# Mutating an antibody Fv against ribonuclease VapC

The target is ribonuclease VapC: MILIDSSAWIEFLRDTGSPTCERVSAILDSEVAVCDAIRMEVLAGARDENHLVSLRRLLARGVLLPTTPAHYEDAAALYRRCRRNGETVRKLIDCLIAAHAISEGIPVLHADEDFETLARHTALTIAR

The starting Fv, numbered sequentially along each chain: VH: EVTLKESGPALVKPTQTLTLTCTFSGFSDDVDYYSVGWIRQPPGKALEWLANIDDDDKKSYNPSLKNRLTISKDTSKNQVVLTMTNMDPVDTATYYCARKDDIPSVVWGQGTMVTVSS VL: DIQMTQSPSSLSASVGDRVTITCLASEDVYLRLAWYQQKPGKAPKLLIYAALVLQSGVPSRFSGSGSGTDYTLTISSLQPEDFATYYCQQSKYGIYTFGGGTKVEIK

Modelled complex:
């Protein structure tokens, strides 16, 4: 199972033809994961109600990982671990997403350097 | 409001080279930020994709026409240029350029009719 | 090369009818599929992308479905403005292939 970050969803939705776009499309028929932080970021891009409903249907193909208070505490610890090693994750929400991936023992598929930073200093693994 | 406009000759003789230009107009659009493609449609027939150039200058071509097509960006003129060699009467079509926006949408030009005849 | 077989090539329907158009790909296109509407003398208009997602401004009577090689565009209740030619397009590996089109005509 692979956790698809919002940056990777965007590559697929924009049909960029990037390696990330191709990888997302290839795994959508297998078991993929999504968390509410990812849903929030993707759904925020909707331009009207019908567009929103159709994006919601697309994301419903993934297994929803419920977010708990522990995920937020873990995200803070991941951020601080990167800082102690001399690197700053740009977005705290990427730490929350990484906390989900680490707790499930699954890799993240992404197009955002924050996850490479996290992978260097934490138990996060990257789907390549 | 963003518009694309195709320009080029309306008439081309067989064996000649067709050069078509897609010009961006409207807001502060920069051809370097967008993926741009060319599509043609013979009268009464289906759409046929020709070529694409992305924001990284990565080019792709319809494999059946690859030897005849060249796509490029001219950033100084905010244009995308398509060249198609060895034109034949079967290449008579309306030629469209199209652009992908960062919100998943596609903006099409109005199309330009190119007739290939002796 | 990925071949796209679109069916039917034409159909006649009345306002209010449910219309279904299909595209069959020669190989799995992994939801990399779009649907376009084209009216005579006009450029195509994107309706659906990623096989399932409505473009903004597209009415909810349009829907996309399918996976793998088999994809469907459905119009749940045909309106007078829906008489047009419809095209599917796959985009796997940055190579774009259109279906042959489906002309939807008034009965």
């Amino acid at each position: 199972m692979i956790l698809i970050d919002s940056s990777a969803w965007i590559e697929f939705l924009r049909d960029t033809g990037s390696p990330t776009c191709e990888r997302v499309s290839a795994i959508l028929d297998s078991e993929v994961a999504v968390c509410d932080a990812i849903r929030m970021e993707v759904l925020a891009g909707a331009r009207d109600e019908n567009h929103l409903v159709s994006l919601r249907r697309l994301l419903a193909r993934g297994v929803l990982l419920p977010t708990t208070p522990a995920h937020y505490e873990d995200a803070a610890a991941l951020y601080r671990r990167c800082r102690r090693n001399g690197e700053t994750v740009r977005k705290l929400i990427d730490c929350l997403i990484a906390a989900h991936a680490i707790s499930e023992g699954i890799p993240v598929l992404h197009a955002d350097e924050d996850f490479e930073t996290l992978a260097r200093h934490t138990a996060l693994t990257i789907a390549r | 409001e963003v518009t694309l406009k195709e320009s080029g000759p309306a008439l081309v003789k067989p064996t000649q080279t067709l050069t078509l230009t897609c010009t961006f107009s409207g807001f502060s659009d920069d051809v370097d930020y967008y993926s741009v493609g060319w599509i043609r449609q013979p009268p009464g027939k289906a759409l046929e994709w020709l070529a694409n150039i992305d924001d990284d200058d990565k080019k792709s071509y319809n494999p059946s026409l690859k030897n005849r097509l060249t796509i490029s960006k001219d950033t100084s003129k905010n244009q995308v240029v398509l060249t198609m060699t060895n034109m034949d009467p079967v290449d008579t079509a309306t030629y469209y350029c199209a652009r992908k926006d960062d919100i998943p949408s596609v903006v099409w030009g109005q199309g330009t009719m190119v007739t290939v005849s002796s | 090369d990925i071949q796209m077989t679109q069916s039917p090539s034409s159909l006649s329907a009345s306002v209010g009818d449910r219309v279904t158009i299909t595209c069959l790909a020669s190989e799995d296109v992994y939801l990399r599929l779009a649907w376009y509407q084209q009216k005579p003398g006009k450029a195509p208009k994107l309706l659906i992308y990623a096989a399932l997602v409505l473009q903004s401004g597209v009415p909810s009577r349009f829907s996309g479905s399918g996976s793998g090689t088999d994809y469907t565009l459905t119009i749940s209740s045909l309106q007078p403005e829906d008489f047009a030619t419809y095209y599917c397009q796959q985009s796997k590996y940055g190579i774009y292939t259109f279906g042959g089109g489906t002309k939807v005509e008034i009965k």

All structures and changes in binding described here are predicted, not measured.

## Round 1: VL L52Y

Does VL L52Y make this a weaker binder?

Prediction: Yes, weaker. VL Leu52 only grazes target Ser54, Leu58 and Arg61. Tyrosine hydrogen-bonds to Arg61, and the VL Gly64 backbone to target Arg57, so the contacts do not explain the decline. The starting design remains the current lead.

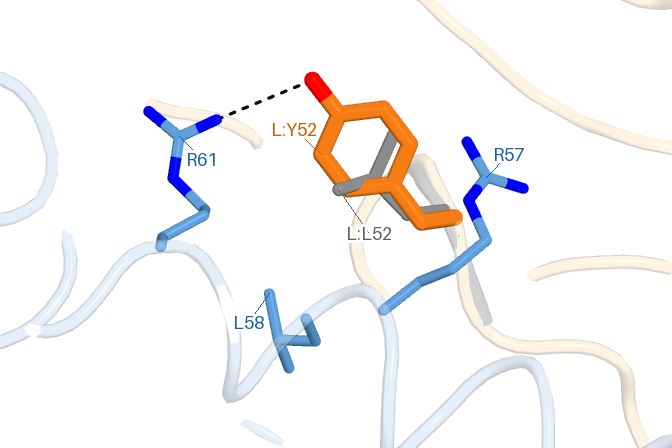
VL L52Y near Arg57, Leu58 and Arg61, with the old side chain gray, the new one orange and target residues blue. Throughout, dashed lines are the polar contacts of just the one model drawn; only those that persist from model to model count as bonds in the text.

## Round 2: VL Y30H

With VL Y30H, would you expect a stronger or weaker binder?

Prediction: Stronger. Histidine lies against target Ser25 and Ala26 as tyrosine does, while VL Leu52 settles onto target Arg57 and Leu58. The smaller polar ring may suit this helix surface better. The mutation is kept.

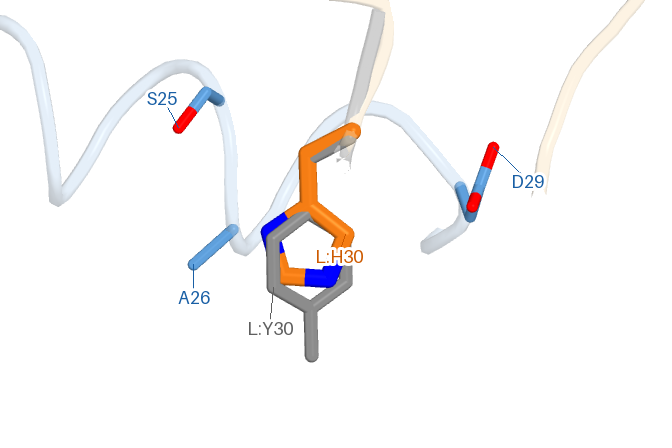
VL Y30H with target Ser25, Ala26 and Asp29.

## Round 3: VL H30I

What is the binding verdict on VL H30I?

Prediction: Unfavorable, with much weaker binding. No reliable pose emerges, so the new contacts are unknown. Target Ser25 and Ala26 may accommodate a flat ring better than a branched chain. VL His30 stays.

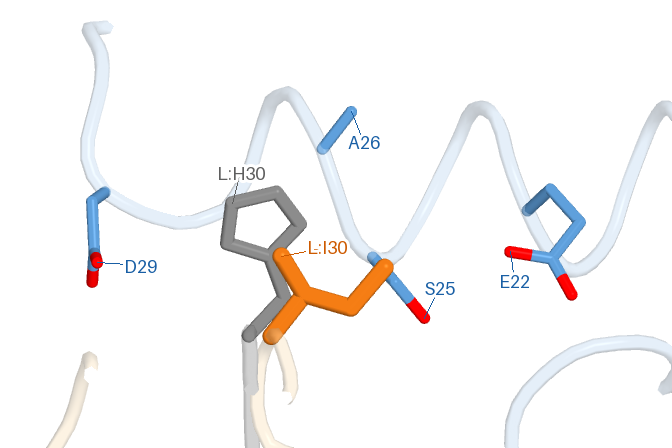
VL H30I with target Glu22, Ser25, Ala26 and Asp29.

## Round 4: VL R32T

Is VL R32T a good or bad idea for binding?

Prediction: A bad idea; binding drops sharply. VL Arg32 forms salt bridges with target Asp15 and Glu22 and rests against Phe12, Cys21 and Ser25. The variant cannot be placed with confidence, but short, neutral threonine presumably cannot fill that role. Arginine stays.

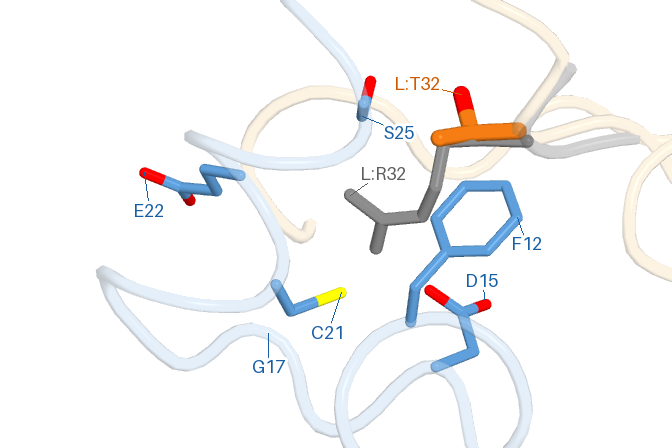
VL R32T with target Phe12, Asp15, Glu22 and Ser25.

## Round 5: VL L52M

After VL L52M, does the binder attach better?

Prediction: Yes, it attaches better. Methionine keeps leucine's packing against target Arg57 and Leu58, and its flexibility may ease the fit. Elsewhere, VH Ile103 trades target Arg47 for Leu13 and Arg14, and VH Asp102 loses a backbone hydrogen bond to Arg14. This becomes the current lead.

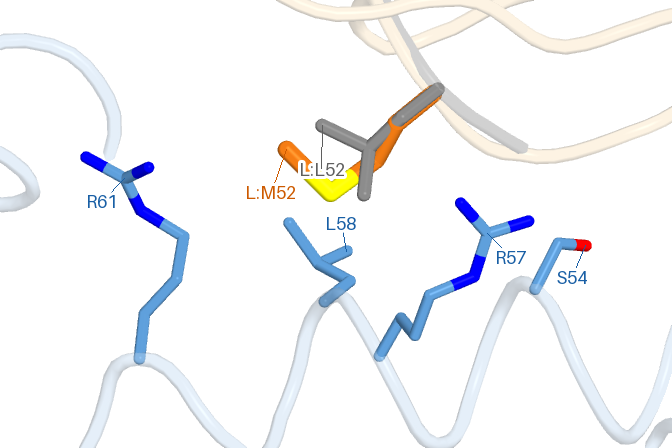
VL L52M with target Ser54, Arg57, Leu58 and Arg61.

## Round 6: VL Y49W

If we make VL Y49W, do we lose affinity?

Prediction: Yes, it falls steeply. At this framework position, tryptophan still meets target Leu13 but loses tyrosine's hydrogen bond to His51. VL Leu31 and VL Arg32 also lose some packing, suggesting that the larger ring disturbs its surroundings. Tyrosine stays.

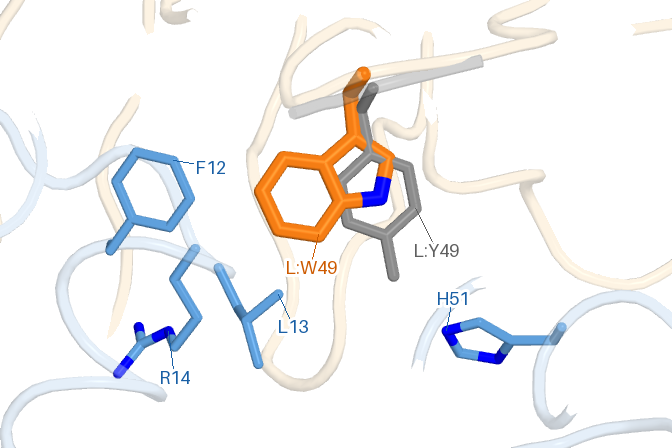
VL Y49W with target Phe12, Leu13, Arg14 and His51.

## Round 7: VL H30L and R32N

Do VL H30L and R32N together weaken the binder?

Prediction: Yes, greatly, leaving no dependable pose. The pair removes both the ring beside target Ser25 and Ala26 and the charge facing Asp15. Either loss could be responsible, and neither mutation is kept.

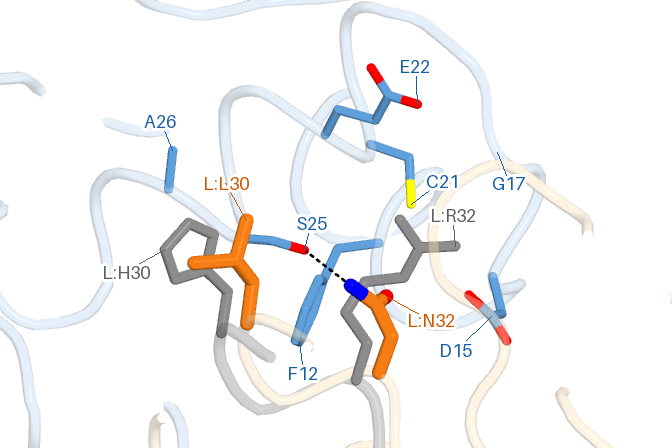
VL H30L and R32N with target Asp15, Glu22, Ser25 and Ala26.

## Round 8: VH D32E and VL L31F

Would VH D32E with VL L31F give a stronger or weaker binder?

Prediction: Stronger. VL Phe31 keeps leucine's contacts with target Phe12 and Leu28 and extends to Asp29 and Arg61, though VL Arg32 leaves Phe12. VH position 32 has no stable contact before or after. The broader packing may help, but this round cannot separate the mutations. Both are kept.

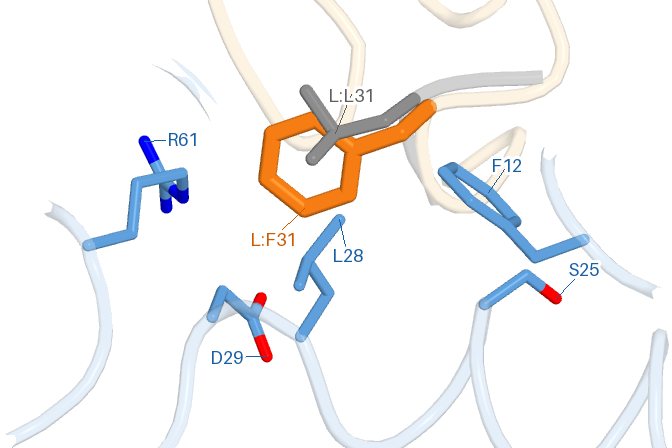
VL L31F with target Phe12, Leu28, Asp29 and Arg61.

## Round 9: VL Y93N and Y96R

What is the verdict on VL Y93N plus Y96R?

Prediction: No real change in binding. VL Asn93 gains a backbone hydrogen bond to target Glu22, but VL Arg96, like the tyrosine it replaces, only brushes target Asp15. The current lead stands.

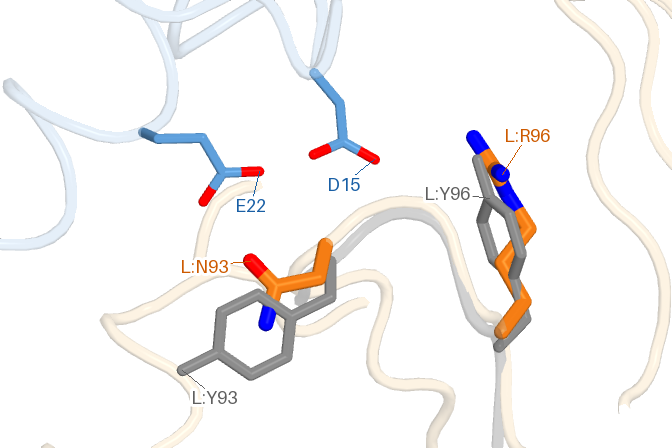
VL Y93N and Y96R with target Asp15 and Glu22.

## Round 10: VL A50M and Y96N

VL A50M with Y96N: good idea or bad?

Prediction: Bad; binding drops a long way. VL Ala50 sits against target Phe12, and methionine also reaches Asp15, possibly crowding the polar contacts there. VL Asn96 loses tyrosine's faint contact with Asp15. Both are discarded.

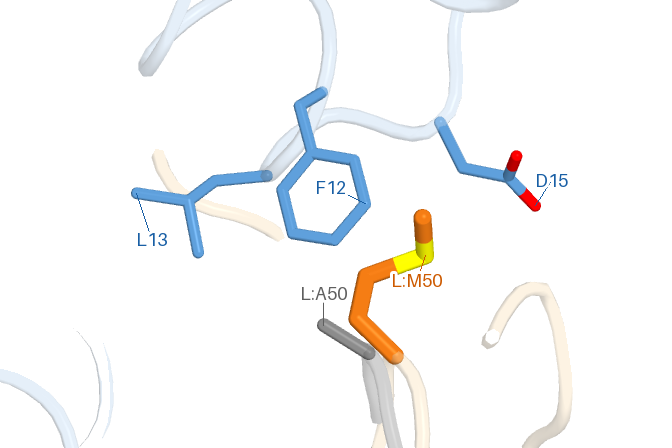
VL A50M with target Phe12, Leu13 and Asp15.

## Round 11: VL D28N, Y49F, L54P and S91R

Does the binder attach better after VL D28N, Y49F, L54P and S91R?

Prediction: No, far less well. VL Asn28 replaces charge repulsion with a hydrogen bond to target Asp29, and VL Arg91 turns a hydrogen bond to target Asp15 into a salt bridge. However, VL Phe49 cannot hydrogen-bond to target His51, VL Pro54 leaves target Ser54 for Arg47, Asn50 and His51, and VL Val53 loses target Leu55 and Leu58. These disruptions apparently outweigh the gains, and the set is dropped.

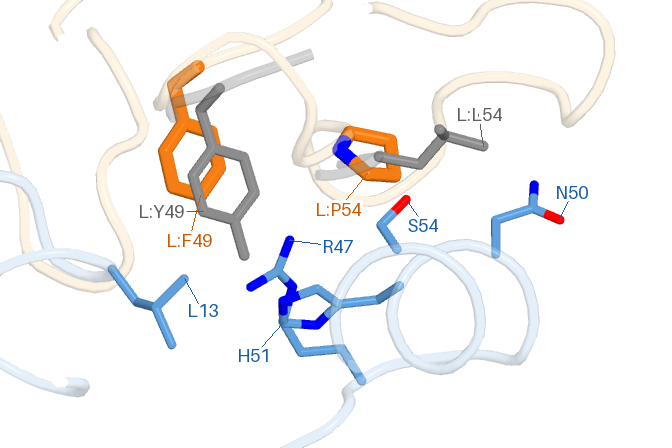
VL L54P and Y49F with target Leu13, Arg47, Asn50, His51 and Ser54.

## Round 12: VH P104Q and VL F31Y, M52E and Y96R

Do we lose affinity with VH P104Q and VL F31Y, M52E and Y96R?

Prediction: Yes, it falls. VH Gln104 engages target Gly45, Arg47 and His51, VL Tyr31 adds hydrogen bonds to target Asp29 and Arg61, and VL Arg96 hardly reaches target Asp15. VL Glu52 exchanges packing against target Arg57 and Leu58 for a salt bridge with Arg61. The new polar contacts may not repay the cost of shedding water. Nothing is kept.

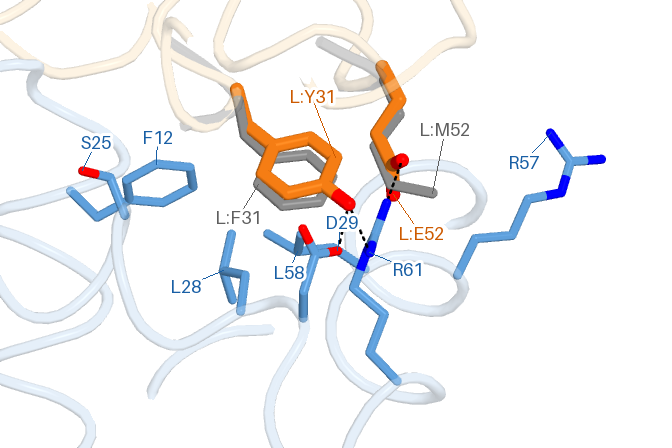
VL F31Y and M52E with target Asp29, Arg57, Leu58 and Arg61.

## Round 13: VH K100Y and VL A50Y, S56Y and S91N

Is the binder weaker with VH K100Y and VL A50Y, S56Y and S91N?

Prediction: Yes, much weaker. Target Asp15 loses its bonds to VH Lys100 and VL Ser91. The pose shifts, with VL Tyr50 against target Phe12, Leu13 and Leu58, and VL Tyr56 meeting target Val53 instead of Arg47. Releasing Asp15 and adding bulk may both contribute. The current lead is unchanged.

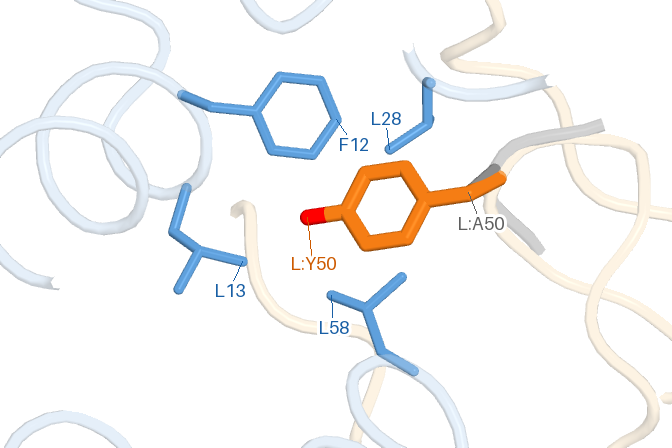
VL A50Y with target Phe12, Leu13, Leu28 and Leu58, the old binder overlaid on the new pose.

## Round 14: VL M52K

Would VL M52K strengthen or weaken binding?

Prediction: It weakens binding severely, and no trustworthy pose is found. VL Met52 lies against target Arg57 and Leu58, so lysine's charge is plausibly repelled by Arg57 and nearby Arg61. Methionine stays.

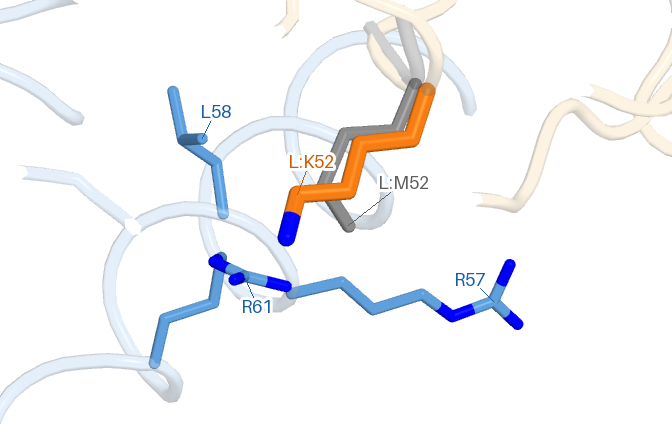
VL M52K overlaid on the earlier pose, with target Arg57, Leu58 and Arg61.

## Round 15: VH Y34W and P104Q, VL Y93N and Y96R

What is the verdict on VH Y34W and P104Q with VL Y93N and Y96R?

Prediction: Favorable, with stronger binding. Replacing marginal tyrosine contacts, VL Arg96 forms a salt bridge with target Asp15, and the VL Asn93 backbone bonds to target Glu22. VH Trp34 makes no lasting contact and VH Gln104 only skims target Arg47, yet VH Tyr33 now meets target Thr16 and VH Asp102 pairs with target Arg14. The VL pair alone is neutral in round 9, so the VH mutations probably contribute, perhaps by repositioning loops. All four are kept.

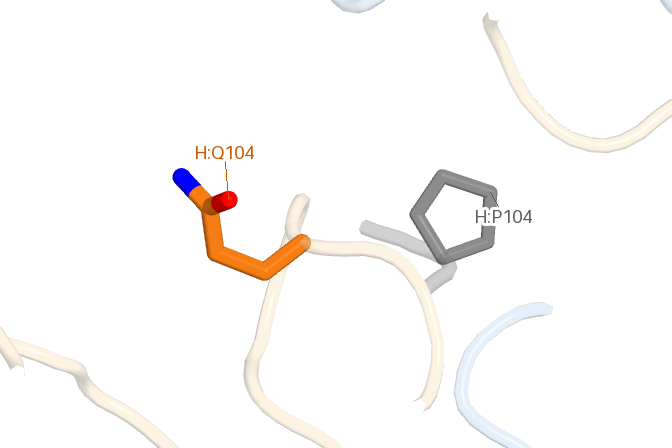
VH P104Q, the old binder overlaid on the new pose, with no target residue near enough to draw.

## Round 16: VL F31L

Is VL F31L good or bad for binding?

Prediction: Neither; binding holds steady. Leucine retains target Leu28 but gives up Phe12, Asp29 and Arg61. Those contacts seem dispensable here, which cautions against crediting round 8 to phenylalanine alone. The current lead keeps VL Phe31.

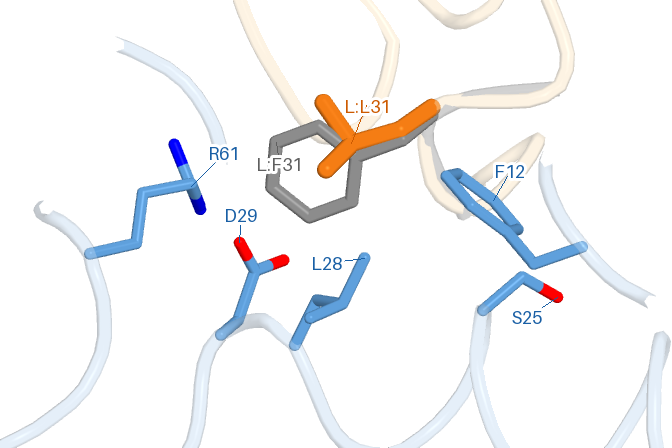
VL F31L with target Phe12, Leu28, Asp29 and Arg61.

## Round 17: VH I103L and VL R32T, L54V and R96F

If we make VH I103L and VL R32T, L54V and R96F, do we lose affinity?

Prediction: Yes, it falls. VH Leu103 and VL Val54 preserve the contacts with target Arg47 and Ser54, respectively. Replacing the arginines removes salt bridges to target Asp15 and Glu22, the likeliest cause. The set is not kept.

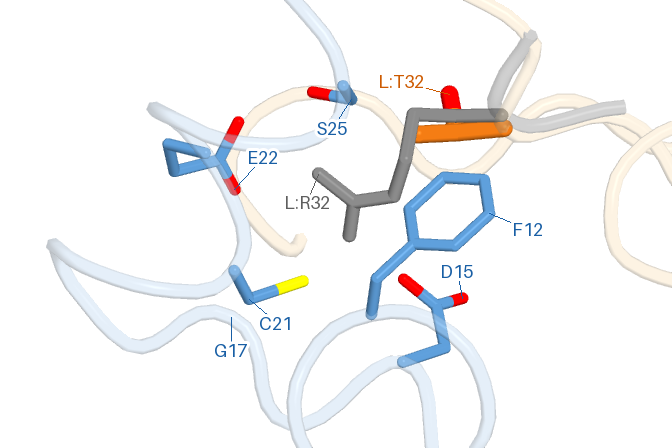
VL R32T with target Phe12, Asp15, Glu22 and Ser25.

## The final design and what VapC wants

The best design comes from round 15 and is predicted to bind far better than the start. It carries VH D32E, Y34W and P104Q, and VL Y30H, L31F, L52M, Y93N and Y96R.

Its sequence: VH: EVTLKESGPALVKPTQTLTLTCTFSGFSDDVEYWSVGWIRQPPGKALEWLANIDDDDKKSYNPSLKNRLTISKDTSKNQVVLTMTNMDPVDTATYYCARKDDIQSVVWGQGTMVTVSS VL: DIQMTQSPSSLSASVGDRVTITCLASEDVHFRLAWYQQKPGKAPKLLIYAAMVLQSGVPSRFSGSGSGTDYTLTISSLQPEDFATYYCQQSKNGIRTFGGGTKVEIK

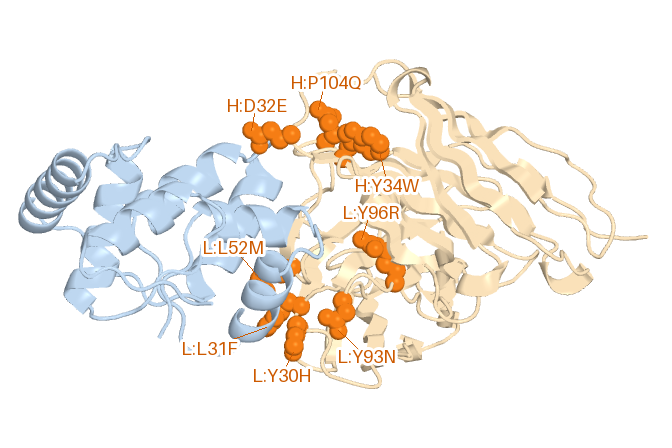
The final complex, with the target pale blue, the binder pale orange and side chains that differ from the start as orange spheres.

The predictions favor positive and polar groups around target Asp15: VH Lys100, VL Ser91, VL Arg96 and especially VL Arg32, which also reaches target Glu22. Acidic VH Glu32 and VH Asp102 complement target Arg14.

Along the target's helices, they favor a small polar ring at VL 30, phenylalanine or leucine at VL 31, a hydrogen-bonding tyrosine at VL 49, flexible, uncharged methionine at VL 52, and probably a small residue at VL 50.

They argue against removing VL Arg32, and against isoleucine at VL 30, tryptophan at VL 49, and lysine or tyrosine at VL 52. Extra hydrogen bonds or salt bridges do not ensure better predicted binding, particularly when existing packing is lost.